Interviewer: The target is a bacterial transcriptional regulator of the HxlR family: MPNLAPSHDRPLNEEKMAASYDQKCPVARTLAIIGERWTVLLLRDLLRLGPRRFQDFQEAFPGLSPNTLSARLKTLEKHGIVLRRLYDEHPPRAEYLLTEKGRALGPVLKAMLNWGEKFTG

The starting binder is a nanobody, numbered sequentially along its chain: DVQLVESGGGLVQPGGSLRLSCAASGFTFSNYAMGWFRQAPGKEREFIGAIQGWLDTTYYAVSEKGRFTISRDNSKNTLYLQMNSLRPEDTAVYYCAARRRGSDSWSASYFDYWGQGTLVTVSS

Backbone model:
Amino acid sequence: MPNLAPSHDRPLNEEKMAASYDQKCPVARTLAIIGERWTVLLLRDLLRLGPRRFQDFQEAFPGLSPNTLSARLKTLEKHGIVLRRLYDEHPPRAEYLLTEKGRALGPVLKAMLNWGEKFTG
Amino acid sequence: DVQLVESGGGLVQPGGSLRLSCAASGFTFSNYAMGWFRQAPGKEREFIGAIQGWLDTTYYAVSEKGRFTISRDNSKNTLYLQMNSLRPEDTAVYYCAARRRGSDSWSASYFDYWGQGTLVTVSS
């Protein structure tokens, strides 16, 4: 029982918890990618608002540290859910946008929204 | 080269309806926030509503009171404004506008690209 979580006394930290889920279950594999704190909200904003710069996320989520934001975006890039792209301005700037794979999470987020509207308000 | 061209304006009687179109070219339509503004003579440009994101979420100014509906067809790069129950105070030049990347701010200063406008006159 590792007690190495930087953000938790108990239970396992979010990264270890996600990694310990049963890898045979597709829901568990999905959770390993998007189940860390903040990640679904980053995806919501990408779906709701389109391409986002790093600073756009920082402004939207003041409680989200730059290191955590960077880690979440790198995980999403690693799994082919977002990509980082230079866009045509002076000077050139980077933005994040959903891939086709990332956009396929739209129905998942819509279901979370519908459930939340019905049962948490 | 981003271009926006409005059409569908004209003369309509009070209580009537009108559908405006905005044809867009020069960009990937679904990556942009799109909006409608209007400007009556002697008045400032007024936000009507917007649509943005992969979910096509719509936002409306409270002043339109549910009479207007925004939609878009991403396959045709066309934005629409359906206006119902028109009143003489709706007489204005109507503008299509676009912003690269969505926002929660609807000031005209946040929109980078503008059409030339189409005149709507509501009069007997």

Designer: Every structure and outcome here comes from computational prediction, with nothing measured in a lab.

Interviewer: The first step pairs N31L with G102F. Can I order that without worrying about losing binding?

Designer: No, predicted binding drops sharply. In the starting binder, Asn31 in CDR1 rests against target Pro51, while Gly102 in CDR3 uses its backbone to hydrogen-bond with target Leu49 and Arg52. The variant has no reliable pose. A phenyl ring may prevent that close backbone approach, though either mutation could be responsible. The starting sequence remains the working design.

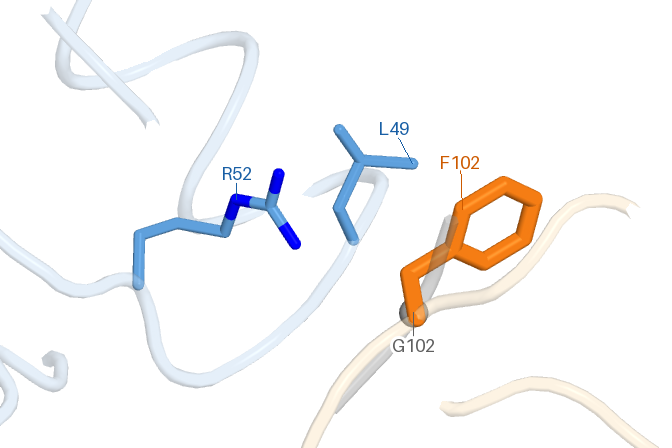
G102F beside target Leu49 and Arg52, with the old side chain gray, the new one orange and target residues blue. Throughout, dashed lines are the polar contacts of just the one model drawn; the text follows the consensus of the predictions, so the two can differ.

Interviewer: How does F29Y affect affinity for the target?

Designer: It has no discernible effect on predicted affinity. Phe29 in CDR1 makes no consistent target contact, and tyrosine only grazes target Arg85. The added hydroxyl seems to offer little, and the mutation is not kept.

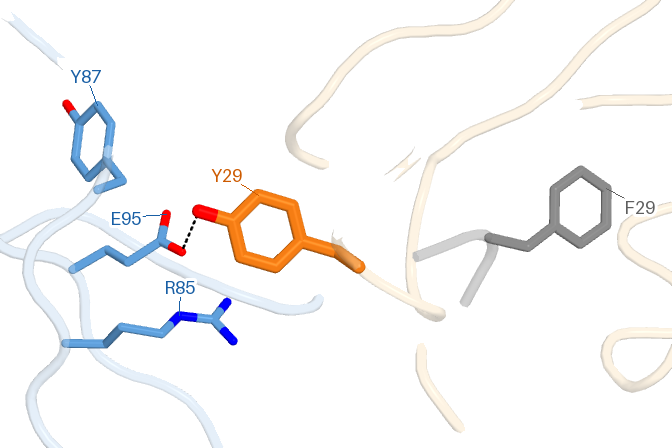
F29Y near target Arg85, Tyr87 and Glu95, with the old binder overlaid on the new pose.

Interviewer: Would Y59R, R101V, G102Q and D104A together strengthen the binder's grip?

Designer: No, the modelled grip is far weaker. Tyr59 in CDR2 only brushes target Arg48, but the CDR3 residues do more: Arg101 forms a salt bridge with target Glu95, Asp104 forms one with target Arg48, and Gly102 supplies backbone hydrogen bonds. Valine and alanine cannot replace those charge pairs, which may be part of why the variant cannot be placed confidently. The working design stays.

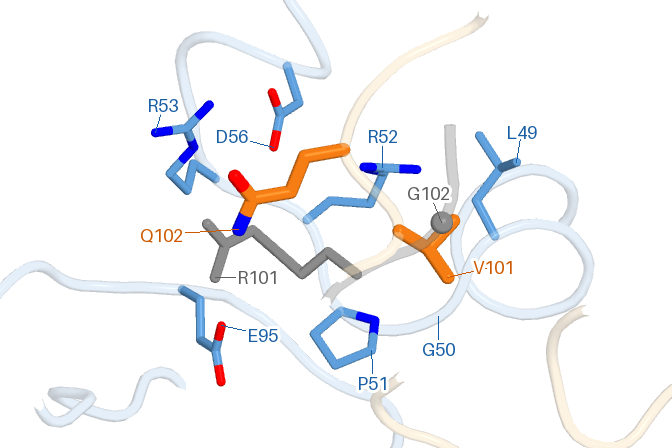
R101V and G102Q overlaid on the earlier pose, near target Leu49, Pro51, Arg52 and Glu95.

Interviewer: Up, down, or flat: binding after N31K, Q52I, W54A and R101M?

Designer: Far down in the prediction, so none is kept. In CDR2, Gln52 lightly touches target Arg48 and Leu49, and Trp54 lies against target Leu47 and Arg103. Alanine removes that large ring, methionine gives up the salt bridge to target Glu95, and Lys31 brings positive charge toward an arginine-rich surface. Any of these could hurt, and there is no dependable pose to inspect.

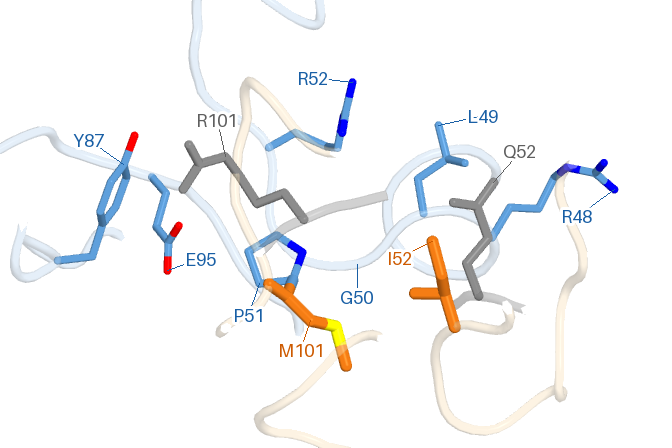
R101M and Q52I with target Arg48, Leu49, Pro51, Tyr87 and Glu95.

Interviewer: Is binding impaired by L55Y, R100H, R101K and D104Y?

Designer: Yes, it is predicted to be badly impaired. Leu55 in CDR2 hardly reaches target Leu47, whereas Arg100 and Arg101 both pair with target Glu95, and Asp104 pairs with target Arg48. Only the lysine clearly preserves its position's charge, so disrupted CDR3 salt bridges are a plausible cause. No convincing pose emerges to check that against, and the set is dropped.

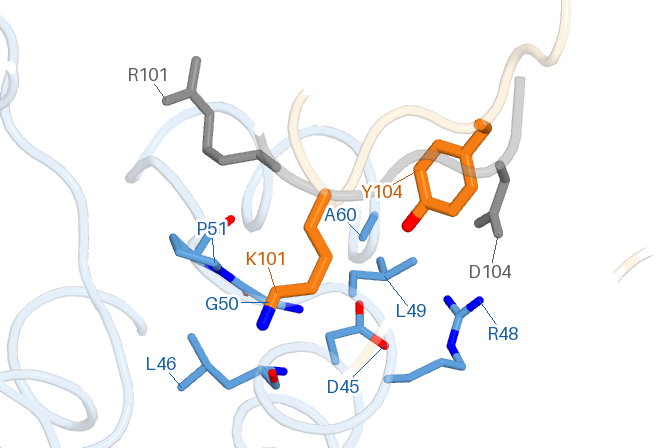
R101K and D104Y overlaid on the earlier pose, near target Asp45, Arg48, Leu49 and Pro51.

Interviewer: Could I order N31Y, R100E, R101V and G102D and expect to keep binding?

Designer: No, binding likely falls steeply, and the complex has no trustworthy predicted arrangement. Binder Arg100 sits near target Arg85, and Arg101 near target Arg52 and Arg53, so a more acidic loop might look attractive. But both also pair with target Glu95, which Glu100 could repel, and Gly102 is replaced again. The working design is unchanged.

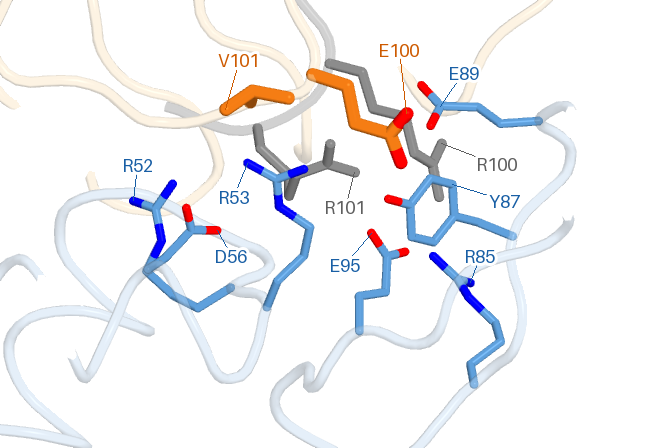
R101V and R100E overlaid on the earlier pose, near target Arg52, Arg53, Arg85, Tyr87 and Glu95.

Interviewer: Evaluate the effect of Y32V on affinity.

Designer: Computed affinity is about the same. Neither tyrosine nor valine at this CDR1 position holds a steady target contact, which probably explains why losing the ring is tolerated. The mutation is not adopted at this step.

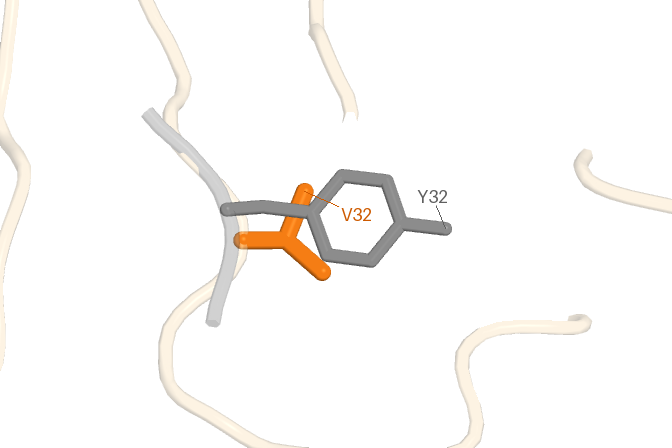
Y32V, with no target residue close enough to be drawn.

Interviewer: Would N31L, W54F, R99E and G102F tighten the grip?

Designer: No, they greatly weaken the predicted grip and leave the pose uncertain. Arg99 in CDR3 has no stable target contact to lose, while W54F shrinks the ring lying on target Leu47 and Arg103. The set also includes N31L and G102F, already damaging as a pair, so it says little about the other two mutations. None carries forward.

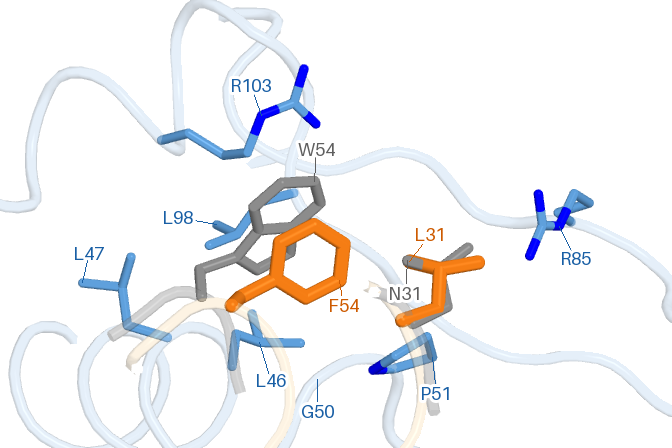
W54F and N31L overlaid on the earlier pose, near target Leu47, Pro51 and Arg103.

Interviewer: Does binding go up, down, or stay flat with G53V?

Designer: Down, by a large predicted margin. Gly53 in CDR2 makes a backbone hydrogen bond to the backbone of target Arg48, and with valine the binder finds no reliable placement. This single mutation isolates the position. A branched side chain probably crowds the target or disfavors a loop shape that glycine allows. Gly53 stays.

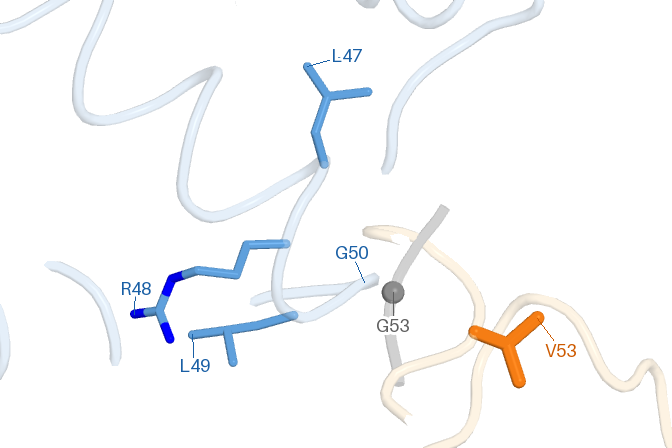
G53V overlaid on the earlier pose, beside target Leu47, Arg48, Leu49 and Gly50.

Interviewer: Do F29Y, Y32V, L55F and Y110L impair binding?

Designer: Not at all; predicted binding is enhanced, and all four enter the working design. Where Leu55 only skims target Leu47, Phe55 settles against target Gly106 and Lys110 on a helix. Tyr29 now leans on target Pro51 as Asn31 loses its packing there, and binder Thr28 gains a hydrogen bond to target Arg85. Binder positions 32 and 110, the latter in CDR3, make no steady contact before or after. The added aromatic packing is a plausible explanation, but this step cannot assign individual credit.

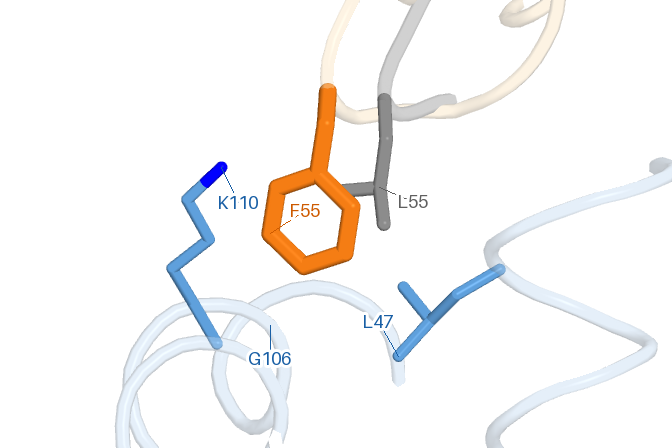
L55F with target Leu47, Gly106 and Lys110.

Interviewer: On that design, can I order S30F, W54Y, F55Y and G102S without risking binding?

Designer: No, expect a large loss. Ser30 in CDR1 has no regular target partner, but the other mutations alter the packing rings of Trp54 and Phe55 and the hydrogen-bonded Gly102. They look conservative, yet hydroxyls may suit those packing surfaces poorly, and even serine may crowd a glycine site. Without a credible pose, these remain guesses. The set is discarded.

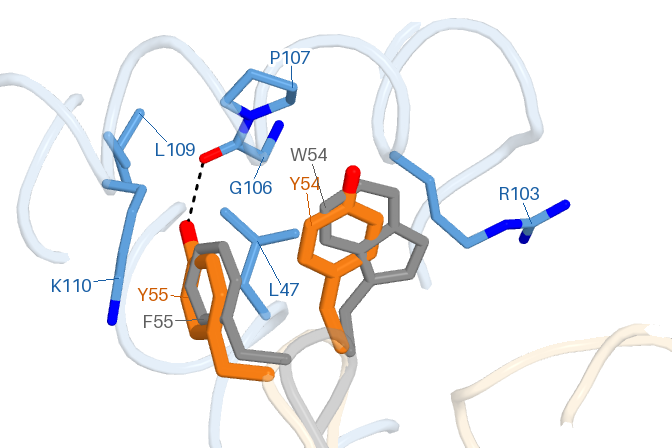
W54Y and F55Y with target Leu47, Arg103, Gly106, Pro107, Leu109 and Lys110.

Interviewer: What does T57D do to affinity?

Designer: Predicted affinity increases, so Asp57 joins the working design. Thr57 in CDR2 has no lasting target contact, while aspartate just reaches target Arg48. Binder Phe55 gains packing on target Leu47 and loses it on Gly106, and Thr28 loses its hydrogen bond to target Arg85. Attraction between opposite charges may help, but so faint a contact does not fully explain the gain.

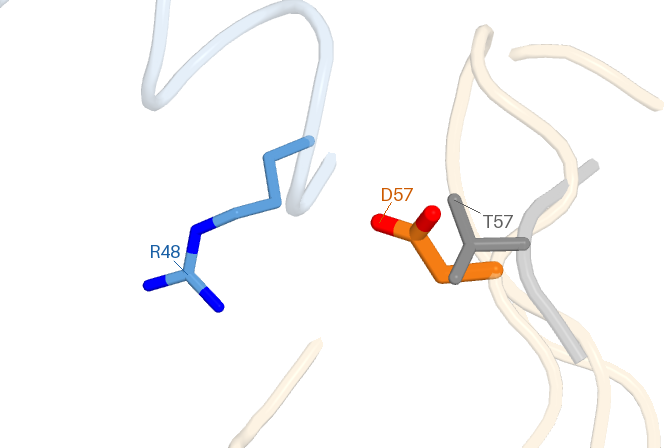
T57D with target Arg48.

Interviewer: Would F55Y alone strengthen the hold on the target?

Designer: No, it weakens the modelled hold. Phe55 nestles against target Leu47, Leu109 and Lys110. Tyrosine instead lies against target Gly106 and hydrogen-bonds to its backbone, while neighboring binder Trp54 loses its packing on target Gly106 and Pro107. The new bond apparently does not repay the lost nonpolar contact, so Phe55 stays.

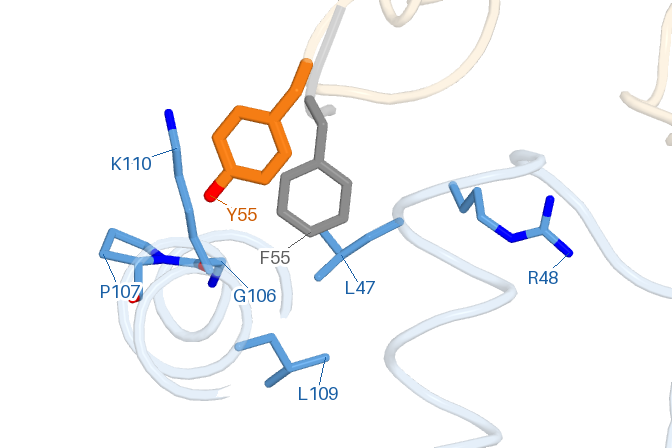
F55Y with target Leu47, Gly106, Pro107, Leu109 and Lys110.

Interviewer: Up, down, or flat after N31V and R101Y?

Designer: Up, according to the prediction, and both are kept. Arg101 pairs with target Glu95 but sits near the like charge of target Arg53. Tyr101 still rests on target Pro51, and both packs against and hydrogen-bonds to Glu95, plausibly engaging it without that repulsion. Val31 gives up the light contacts of Asn31, while binder Val32 now meets target Leu49 and Gly50. The gain comes even though Arg100 also loses its salt bridge to Glu95, and either mutation could contribute.

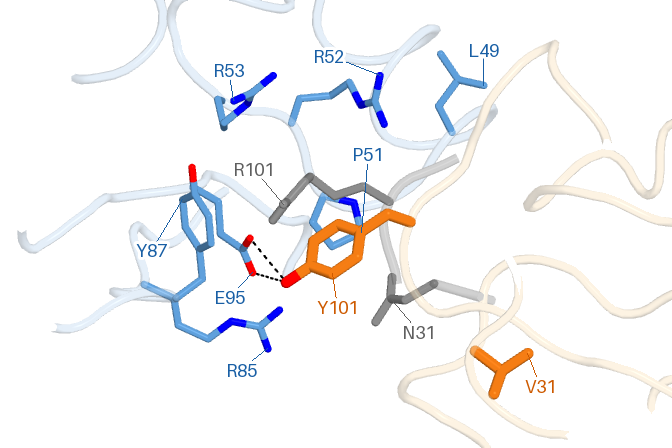
R101Y and N31V with target Leu49, Pro51, Arg53, Tyr87 and Glu95.

Interviewer: Is binding impaired by F55L?

Designer: Yes, severely, in the prediction. Restoring the original leucine keeps the packing on target Lys110 but loses it on Leu47 and Leu109, and binder Trp54 comes away from target Pro107. Being hydrophobic seems insufficient here: the broader phenyl ring probably spans the patch and helps seat its neighbor. The working design keeps Phe55.

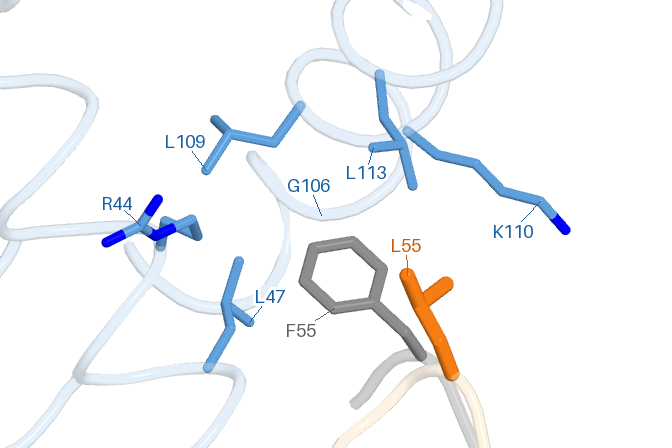
F55L with target Leu47, Gly106, Leu109 and Lys110.

Interviewer: Which design comes out best overall?

Designer: The one carrying F29Y, N31V, Y32V, L55F, T57D, R101Y and Y110L. Its predicted binding is far better than the starting binder's, with moderate confidence in the modelled interface. Its sequence is: DVQLVESGGGLVQPGGSLRLSCAASGFTYSVVAMGWFRQAPGKEREFIGAIQGWFDDTYYAVSEKGRFTISRDNSKNTLYLQMNSLRPEDTAVYYCAARRYGSDSWSASLFDYWGQGTLVTVSS

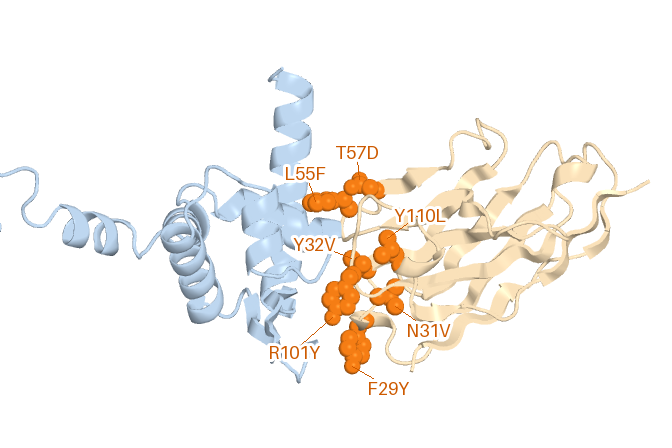
The whole final complex, with the target pale blue, the binder pale orange and side chains that differ from the start as orange spheres.

Interviewer: What does this target want from a binder?

Designer: The predictions favor aromatic packing from CDR2 onto the target's helices: Trp54 against Leu47, Gly106 and Pro107, and Phe55 against Leu47, Leu109 and Lys110. The evidence is clearest at binder position 55, where phenylalanine beats tyrosine and far outdoes leucine.

They also favor a close backbone approach to the target stretch from Leu47 to Arg52, with glycine at binder positions 53 and 102. Valine alone is damaging at 53. Every variant replacing Gly102 or Trp54 also fares far worse, though always alongside other mutations.

Acidic side chains appear to suit the area around target Arg48, where binder Asp104 forms a salt bridge and Asp57 lies nearby. Binder Tyr101 offers a neutral ring and a hydrogen bond at target Pro51 and Glu95, and Val32 adds a small nonpolar contact at target Leu49 and Gly50, although neither shows a benefit in isolation.

The predictions argue against adding bulk at the two glycines, shrinking or adding hydroxyls to the CDR2 rings, and replacing several CDR3 contact residues at once.